Side-chain replacements in an antibody Fv against a lysozyme inhibitor domain

An arginine held between two antibody aspartates was the most distinctive residue of this site, on a C-type lysozyme inhibitor domain-containing protein from Rhizobiaceae. Around it lay more charged strand residues, a glycine-rich loop and an aromatic patch.

Target sequence: MIRRLRVIAGLVAFAAPAMPAMAEDVPTAVYKCDGGSTFTVRFENDTAYVSFPDGKTYDLPVAISGDGFRYEADGVELRGRGEDATLTVPGTAPLVCRAEDAD

Starting Fv: VH: EVQLVQSGAEVKKPGESLKISCKGSGYDFTEHWIGWVRQMPGKGLEWMGDIFPRDSDTYYSEKFKVQVTISADKSISTAYLQWSSLKASDTAMYYCARDSDKPYVPLVYWGQGTLVTVSS VL: DIVMTQTPLSLSVTPGQPASISCRSSQSVVSPQGKNVLHWYLQKPGQSPQLLIYEASKRAEGVPDRFSGSGSGTDFTLKISRVEAEDVGVYYCMQIGGSPHTFGQGTKVEIK

This is the structural model for those sequences.
């Protein structure tokens, strides 16, 4: 099942209080990781757009993975299957994560 | 052209060890998943696990996790399925298969199968 | 574990007649990217399995257009518009939306 990004209303161009159309139009997921880290991924145009709450981002093109999904650029890799994902950034410990259910 | 060639049929006794092989050619062996599928006589297909040879990232179905070891030797473009102690219930056909170039599309190029027979 | 249930488990078909196989998953098999990660394989007698349909509805290379797939979420169908002698074998659905990957029980298709 697609894990929806919980999009904060302030991220949408609309002034209206409605749920952001972007979350329903573009597949998104919110990952909660061991250690308490969280990040958001938008899947668009064969690219994973990874965003952290502190504003750090990674744009990761699709890579070969018949076992699920894999996206990588410049040593940064998002790899996963089902609800599980691992984000690896050079020089840091891998983040072992699981997609958060909407609500 | 992508080809997977498996090692030949095996006749073994319970308690013996075994390592069967799957040699890939015609592609970059390190950049594609190799999965293993069991088919017991007269039964359906069972996914056992897979491996990504570049970094040996390996996943197992829980059913097979302690029964077999999946490995690869990228220097000779070969994946392996290994038992330390065979049981009669391991009698089956074992297939290896490589993924596609597309996300979420595994088991596209199949080896010919290795028949393993375990009997007293 | 996602359980894949195929119905029927066996079909006897007169040549030239249609066939339909159902595959139902115990959970949604939709990937984070919005794809129905449900595939169909055919194993002809004495052969290795071969990919027939991927992502529920897309035909693999070389697969005749008499084969079509449909469905989404948890309910999927494989149809053969006119069964030919070469279509004999066991058809399996498989999901990879969850871990472990799981096959259905198989549907044996025979000619009457």
């Amino acid at each position: 099942m697609i894990r929806r990004l919980r999009v904060i209303a302030g991220l949408v161009a609309f002034a209206a209080p409605a749920m952001p159309a972007m979350a329903e139009d573009v597949p998104t997921a919110v990952y909660k990781c061991d250690g308490g880290s969280t990040f958001t991924v938008r899947f668009e145009n064969d690219t994973a757009y990874v965003s952290f709450p502190d504003g750090k981002t990674y744009d990761l093109p699709v890579a070969i993975s018949g076992d699920g999904f894999r996206y990588e650029a410049d040593g940064v890799e998002l790899r996963g299957r089902g609800e599980d994902a691992t984000l690896t950034v050079p020089g840091t410990a891998p983040l072992v994560c699981r997609a958060e259910d909407a609500d | 052209e992508v080809q997977l060639v498996q090692s030949g049929a095996e006749v073994k006794k319970p308690g013996e060890s075994l390592k069967i092989s799957c040699k890939g050619s015609g592609y970059d062996f390190t950049e594609h998943w190799i999965g293993w599928v069991r088919q017991m006589p007269g039964k359906g297909l069972e996914w056992m696990g897979d491996i990504f040879p570049r970094d040996s990232d390996t996943y197992y179905s829980e059913k097979f996790k302690v029964q077999v070891t999946i490995s690869a030797d990228k220097s000779i473009s070969t994946a392996y399925l290994q038992w330390s102690s065979l049981k009669a219930s391991d009698t089956a056909m074992y297939y290896c298969a490589r993924d596609s170039d597309k996300p979420y599309v595994p088991l596209v190029y199949w080896g010919q199968g290795t028949l393993v027979t375990v009997s007293s | 574990d996602i359980v894949m249930t195929q119905t029927p488990l066996s079909l006897s078909v007169t040549p030239g007649q249609p066939a339909s196989i159902s595959c139902r998953s115990s959970q949604s098999v939709v990937s984070p990217q919005g794809k129905n990660v449900l595939h169909w394989y055919l194993q002809k007698p004495g052969q290795s399995p071969q990919l027939l349909i991927y992502e529920a509805s897309k035909r693999a290379e070389g697969v005749p257009d008499r084969f079509s797939g449909s469905g989404s979420g948890t309910d999927f169908t494989l149809k053969i518009s006119r069964v030919e002698a070469e279509d004999v074998g066991v058809y399996y659905c498989m999901q990879i939306g969850g871990s472990p990957h799981t096959f259905g029980q198989g549907t044996k298709v025979e000619i009457k």

All the structures and binding changes here were predicted by computation, and none was measured. HC and LC mark the binder's heavy and light chains, and residues without either label are the target's. Numbering is sequential along each chain, with no antibody scheme applied. Each variant was made from, and compared with, the best design so far, called the parent sequence.

In the starting model, that arginine, target R79, formed salt bridges with HC D55 and HC D57 and lay against HC F52. CDR-H3 met the target loop around G66, CDR-L1 faced the aromatic patch of F43, F69 and Y71, and CDR-L3 reached D67 and R81.

1. Honestly, the HC F52Q/Y104S plus LC Q33I variant looked like a step backward in predicted binding. HC Q52 only grazed target R79, and HC S104 made backbone hydrogen bonds to the target loop but gave up the tyrosine's packing against G68 and F69. LC I33 stayed on the aromatic patch without the hydrogen bond to Y71. Losing two rings may have hurt, though no replacement was isolated.

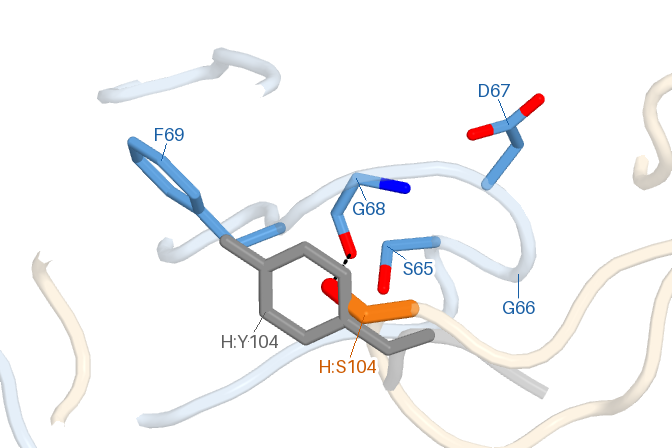
HC Y104S beside target S65 to F69, with the old side chain gray, the new one orange and target residues blue. The close-ups each come from a single predicted structure, whose polar contacts are dashed; the text follows the consensus of the predictions, so the two can differ.

2. The complex between the target and the HC R54K plus LC Q33I variant was predicted to be less tight than with the parent sequence. HC R54 had bridged to target E72 and E77, whereas lysine reached neither and remained near the like charge of R70. LC I33 packed against F43, F69 and Y71, so the missing salt bridges seemed the likelier cost.

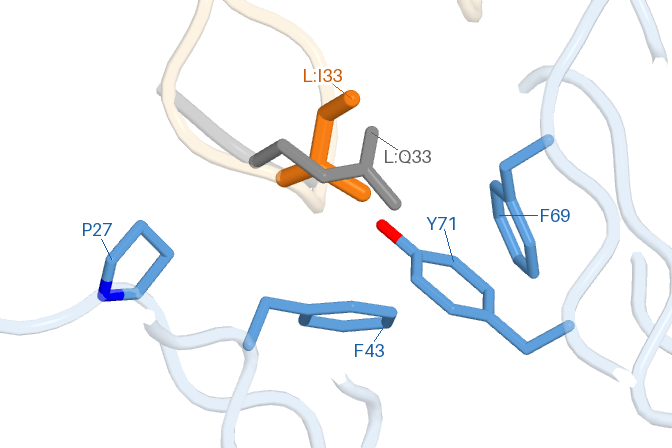
LC Q33I with target P27, F43, F69 and Y71.

3. Now, when it came to LC P32I/I96T/G97A, predicted binding got better. LC P32 had rested on target F43 alone, while isoleucine also reached A29 and F69. Neither CDR-L3 replacement made a lasting contact, so the wider hydrophobic coverage was the most plausible explanation, if unproven. HC P103 and HC Y104 also settled against target V62. This variant became the parent sequence.

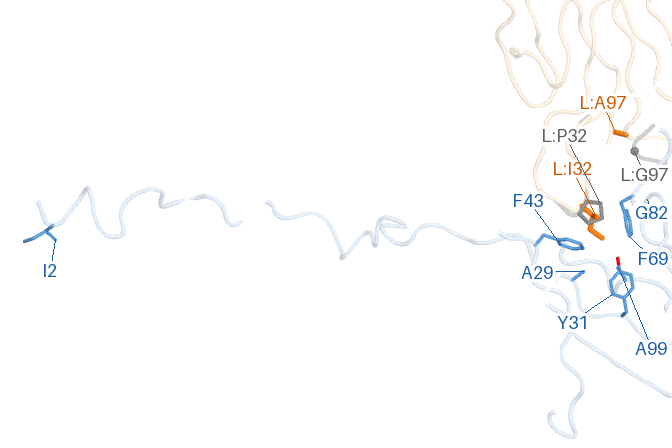
LC P32I/G97A with target residues including A29, F43, F69 and G82.

4. The HC D55L plus LC I32T variant looked like a large step backward in the model. Leucine could not replace the salt bridge from HC D55 to target R79 and found no other partner. The smaller, more polar LC T32 held F43 but let go of A29 and F69. Either loss could have contributed.

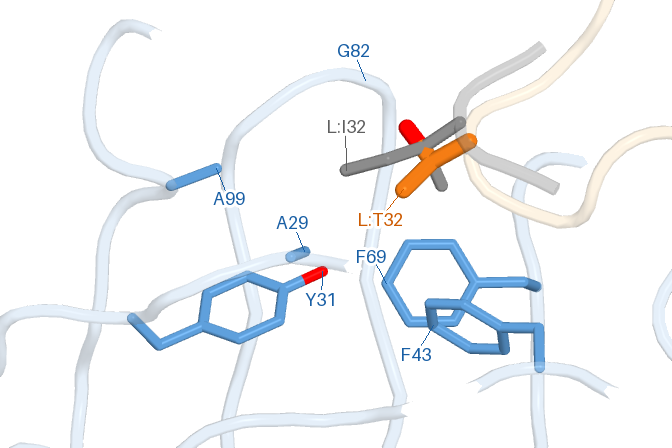
LC I32T with target A29, Y31, F43 and F69.

5. The HC W33Q plus LC Q33M variant was predicted to bind about as tightly as the parent sequence. HC W33 had covered target S65 to D67 and hydrogen-bonded to S65; glutamine instead hydrogen-bonded to the backbone and side chain of D67. LC M33 added Y71 to its contacts with F43 and F69. Gains and losses may have cancelled, and neither replacement was kept.

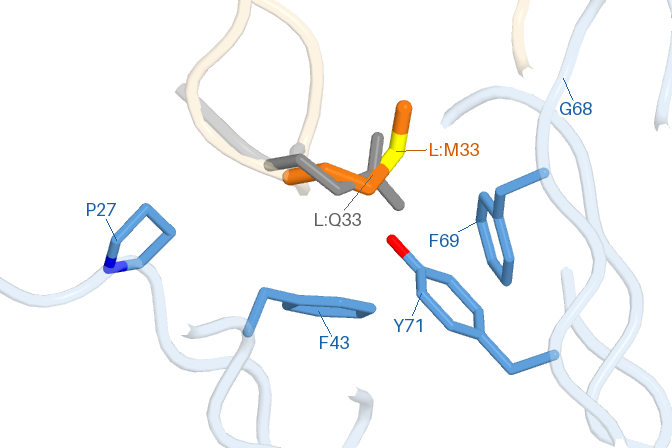
LC Q33M near target F43, F69 and Y71.

6. With HC D57E plus LC I32T, computed binding got worse. The longer HC E57 preserved the salt bridge to target R79, but LC T32 merely brushed the patch where isoleucine had packed against A29, F43 and F69. That suggested a need for nonpolar bulk there, without clearing the glutamate.

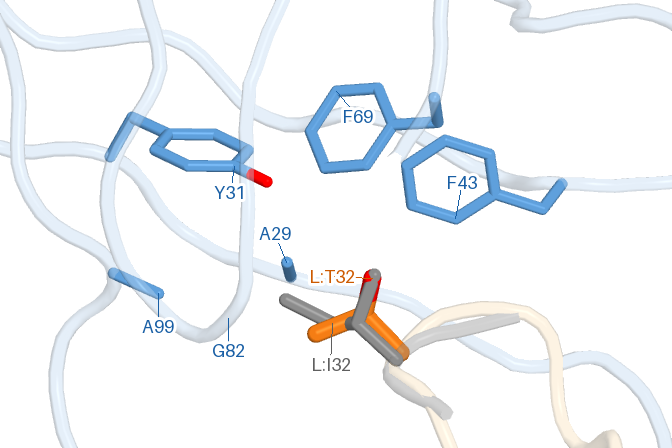
LC I32T facing target A29, F43, F69 and G82.

7. Frankly, the HC R54N/P103K variant looked like a major setback for predicted binding. The short, neutral HC N54 lost the salt bridge to target E77, and HC K103 exchanged proline's packing on V62 for a glancing contact with D46. The bridge from HC D57 to R79 also disappeared, so the damage seemed to spread beyond the replaced residues.

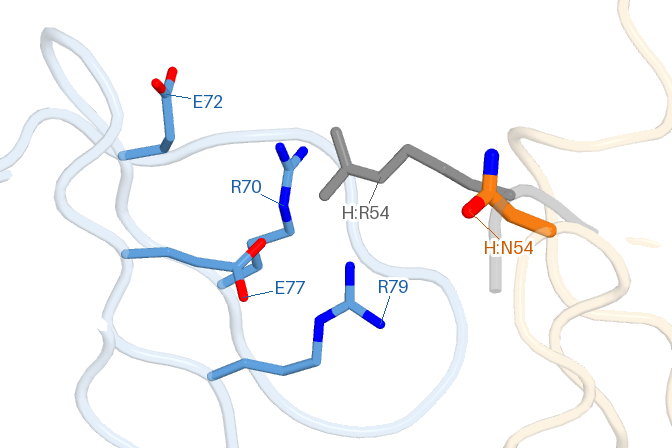
HC R54N with target R70, E72, E77 and R79.

8. The complex with the HC R54K/S100V variant was predicted to be far weaker than with the parent sequence. Neither new side chain kept a stable contact: the bridge to target E77 went, as did the faint touch of HC S100 on I64. HC H32 also left I64, and HC F52 left R79. Positive charge alone apparently could not substitute for arginine's reach and broad guanidinium group, though valine may have shared the blame.

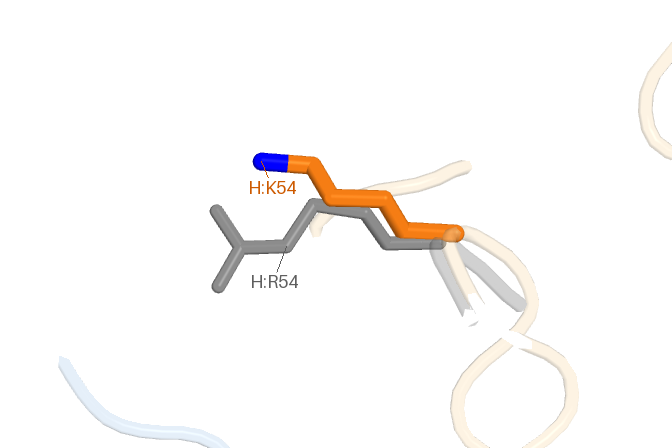
HC R54K, with the old binder laid onto the new pose and no target residue near enough to draw.

9. As for HC F52Y/Y59D, modelled binding got worse. HC D59 stayed against target R81 and added a salt bridge to it, which looked attractive on paper. However, HC Y52 touched only R79, where phenylalanine had also covered R70, and HC W33 lost its hydrogen bond to S65. The new ion pair may not have repaid the cost of stripping water from a carboxylate.

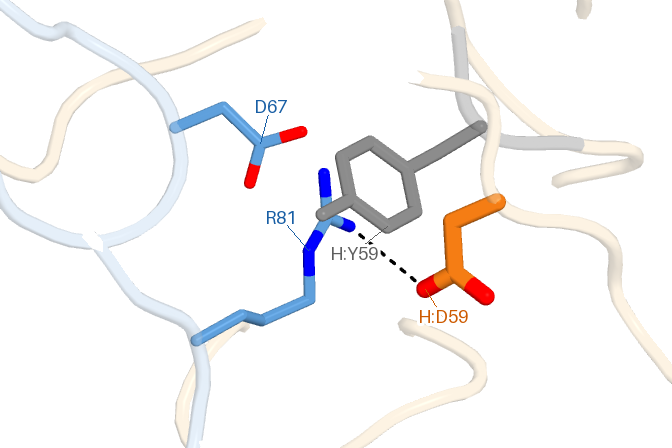
HC Y59D with target D67 and R81.

10. The HC D57L plus LC G34I/S99T variant looked like a step backward in the prediction. LC I34 gained packing on target P27, but HC L57 forfeited the salt bridge to R79, and LC T99 only skimmed R81, to which serine had hydrogen-bonded. The added nonpolar contact apparently did not cover those polar losses.

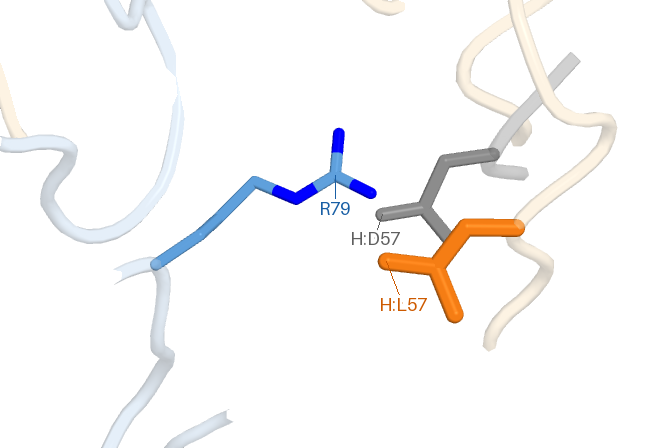
HC D57L beside target R79.

11. The HC D57E/P103T variant was expected to bind far less tightly than the parent sequence. Glutamate again kept the bridge to target R79, while HC T103 left V62 and hovered near S65 and G66. HC H32 and HC W33 also lost packing along I64 to G66. Proline's rigidity may have helped seat CDR-H3, but those last losses had also accompanied HC D57E in variant 6.

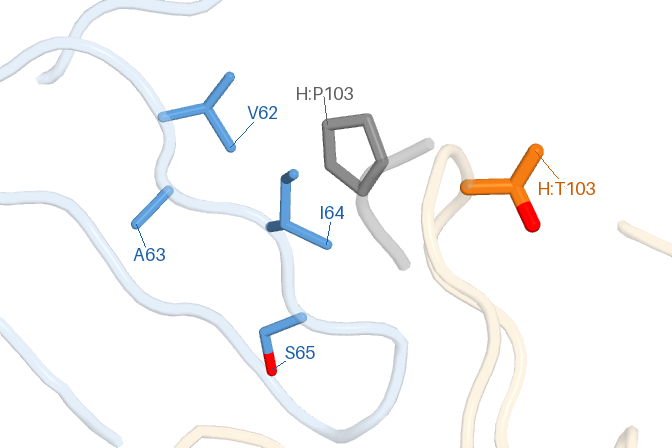
HC P103T with target V62 to S65.

12. When it came to HC D99F/Y104L, predicted binding declined. HC F99 lay against target G66 and D67 but could not make aspartate's hydrogen bond to the G66 backbone. HC Y104 had packed against V62 and F69 and hydrogen-bonded to Y71 and the S65 backbone; leucine contacted only G68. Purely nonpolar side chains seemed a poor match for this partly polar surface.

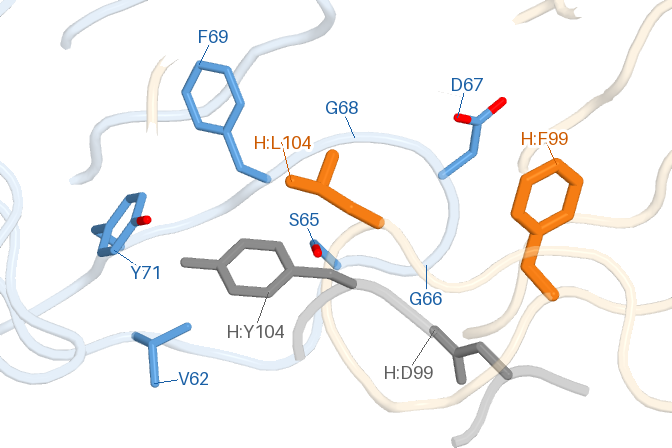
HC D99F/Y104L with target V62, S65 to F69, and Y71.

13. Honestly, the HC D55Q/Y104W variant looked like a big step backward in computed binding. Neutral HC Q55 lost hold of target R79, as leucine had. HC W104, despite its larger ring, rested only on G66 and reproduced none of tyrosine's contacts. General polarity at the first position and aromaticity at the second were apparently not enough together.

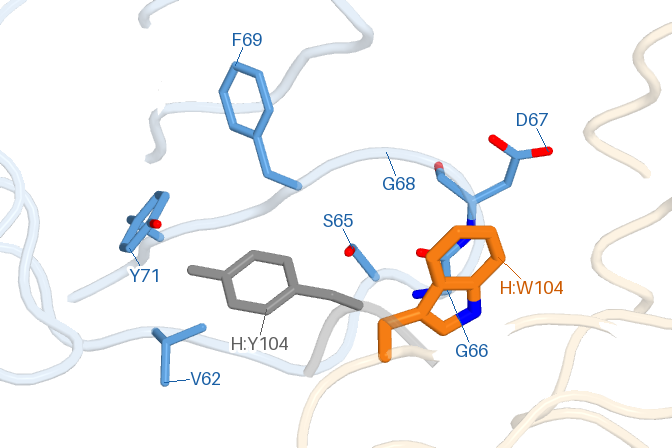
HC Y104W with target V62, G66, F69 and Y71.

14. The complex between the target and the HC S100G plus LC S99T variant was predicted to be tighter than with the parent sequence. LC T99 kept the hydrogen bond to target R81 and added packing, plausibly through its methyl group. It had managed neither in variant 10, so context seemed to matter. HC G100 just grazed I64, as serine had, and the contacts revealed no role for it. Both replacements were carried forward.

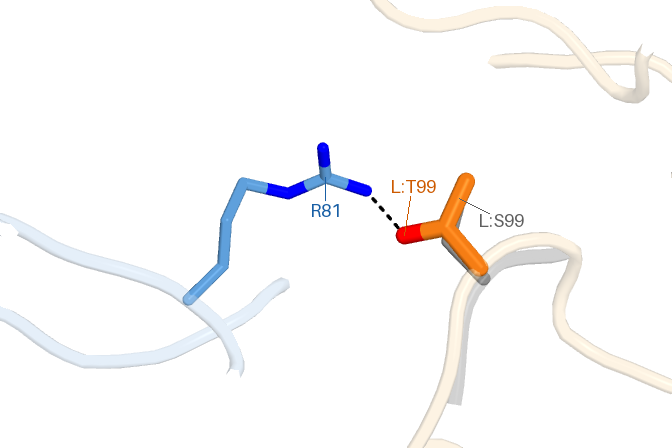
LC S99T beside target R81.

15. With LC Q33L/G98S, predicted binding stayed about where it was. LC L33 retained target F43 but lost F69, and LC S98 was no more engaged than glycine had been. Elsewhere HC P103 picked up F69 while HC Y104 left V62, perhaps an even exchange overall. The parent sequence was unchanged.

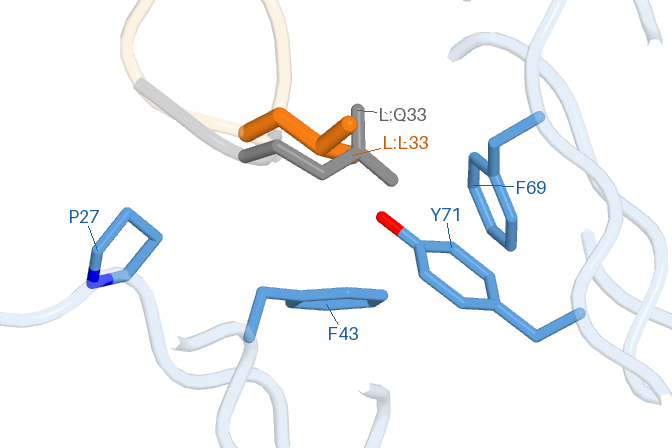
LC Q33L with target P27, F43, F69 and Y71.

16. The HC D57N plus LC S31T variant looked like a step down in modelled affinity. LC position 31 made no lasting contact before or after. HC N57, close to aspartate in shape but uncharged, lost its hold on target R79, which pointed to the missing charge as the likely cause.

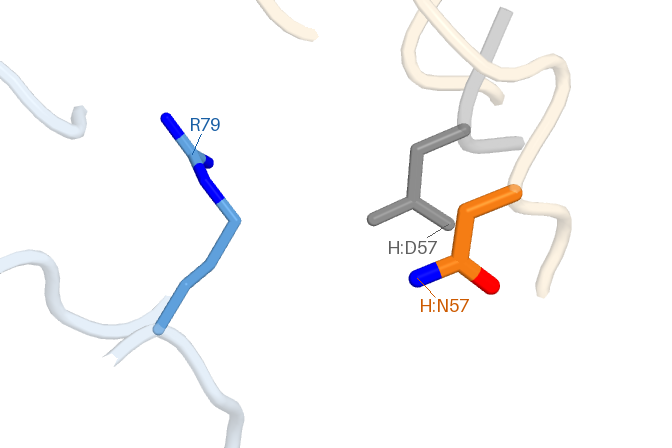
HC D57N beside target R79.

17. The HC R54W plus LC I32Y/G34W variant was predicted to bind less tightly than the parent sequence. The pose shifted, with LC Y32 leaving target A29, F43 and F69 for residues including I2, R3 and G82, and LC W34 lying against R4 and D25 to P27. HC W54 lost the bridge to E77, and LC T99 its hydrogen bond to R81. The bulky rings seemed to buy new contacts at the expense of the existing fit.

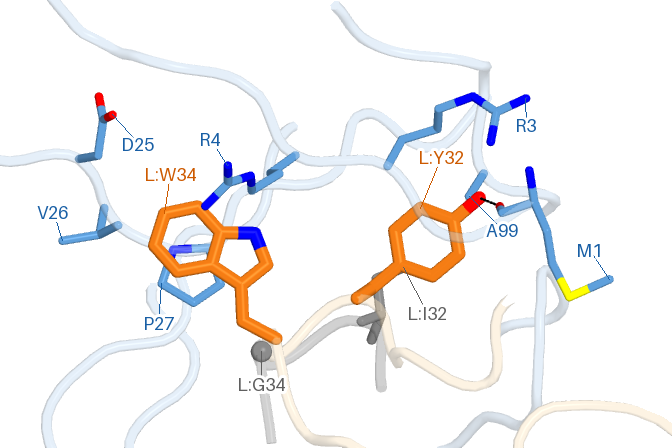
LC I32Y/G34W with target residues including R3, R4 and D25 to P27.

18. Now, when it came to LC S31A/Q33I, predicted binding got better. LC A31, like serine, had no steady partner, and LC I33 covered target F43 and F69 as glutamine had. HC P106 regained G66, but otherwise the contacts explained little. Isoleucine may have suited the rings better, especially as glutamine no longer hydrogen-bonded to Y71 in this parent sequence. Its earlier appearances had come with HC replacements that shed contacts. Both replacements were kept.

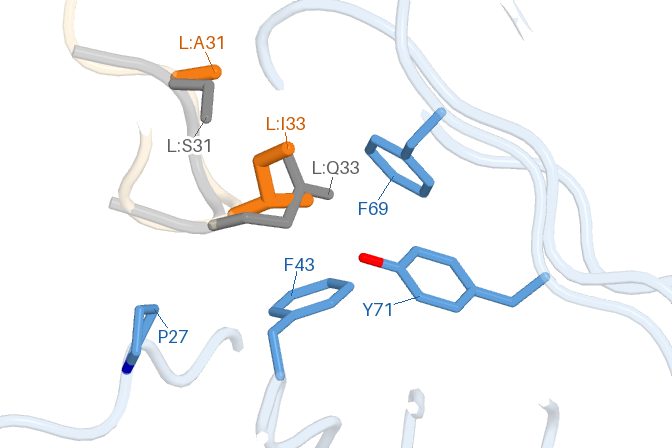
LC S31A/Q33I with target P27, F43, F69 and Y71.

The best design overall was variant 18, carrying HC S100G and LC S31A/P32I/Q33I/I96T/G97A/S99T. Its predicted binding was far better than that of the starting Fv, and its interface was modelled with confidence.

Final Fv: VH: EVQLVQSGAEVKKPGESLKISCKGSGYDFTEHWIGWVRQMPGKGLEWMGDIFPRDSDTYYSEKFKVQVTISADKSISTAYLQWSSLKASDTAMYYCARDGDKPYVPLVYWGQGTLVTVSS VL: DIVMTQTPLSLSVTPGQPASISCRSSQSVVAIIGKNVLHWYLQKPGQSPQLLIYEASKRAEGVPDRFSGSGSGTDFTLKISRVEAEDVGVYYCMQTAGTPHTFGQGTKVEIK

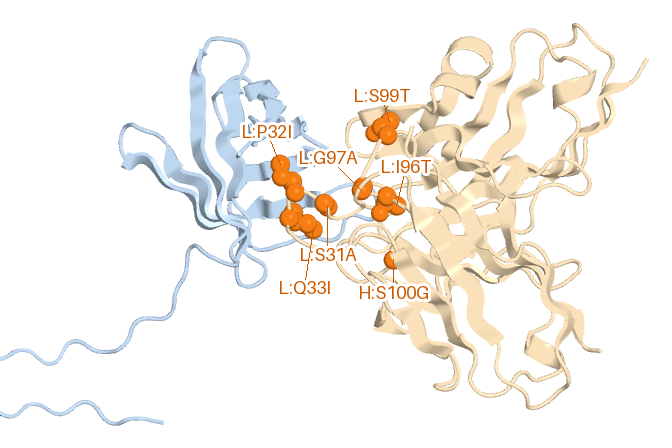
The whole final complex, with the target pale blue, the binder pale orange and side chains that differ from the start as orange spheres.

Since every variant combined replacements, what this target wanted at any one position remained an inference. On the charged strands, the predictions favored the original CDR-H2: HC D55 and HC D57 around target R79, HC R54 reaching E72 and E77, and the rings of HC F52 and HC Y59 against the arginines. Along target V62 to Y71 they favored a mix of packing and hydrogen bonds from HC H32, HC W33, HC D99, HC P103, HC Y104 and LC H101. The improved designs put medium-sized hydrophobic side chains, LC I32 and LC I33, on target F43 and F69, and a small hydroxyl-bearing one, LC T99, on R81.

The predictions argued against neutralizing the acids around target R79, lengthening HC D57, or replacing HC R54, HC P103 or HC Y104, even with a similar residue. They also disfavored threonine at LC position 32 and large rings in CDR-L1. An extra salt bridge was no guarantee either: HC D50 repeatedly regained one with target R81 in variants whose predicted binding did not improve.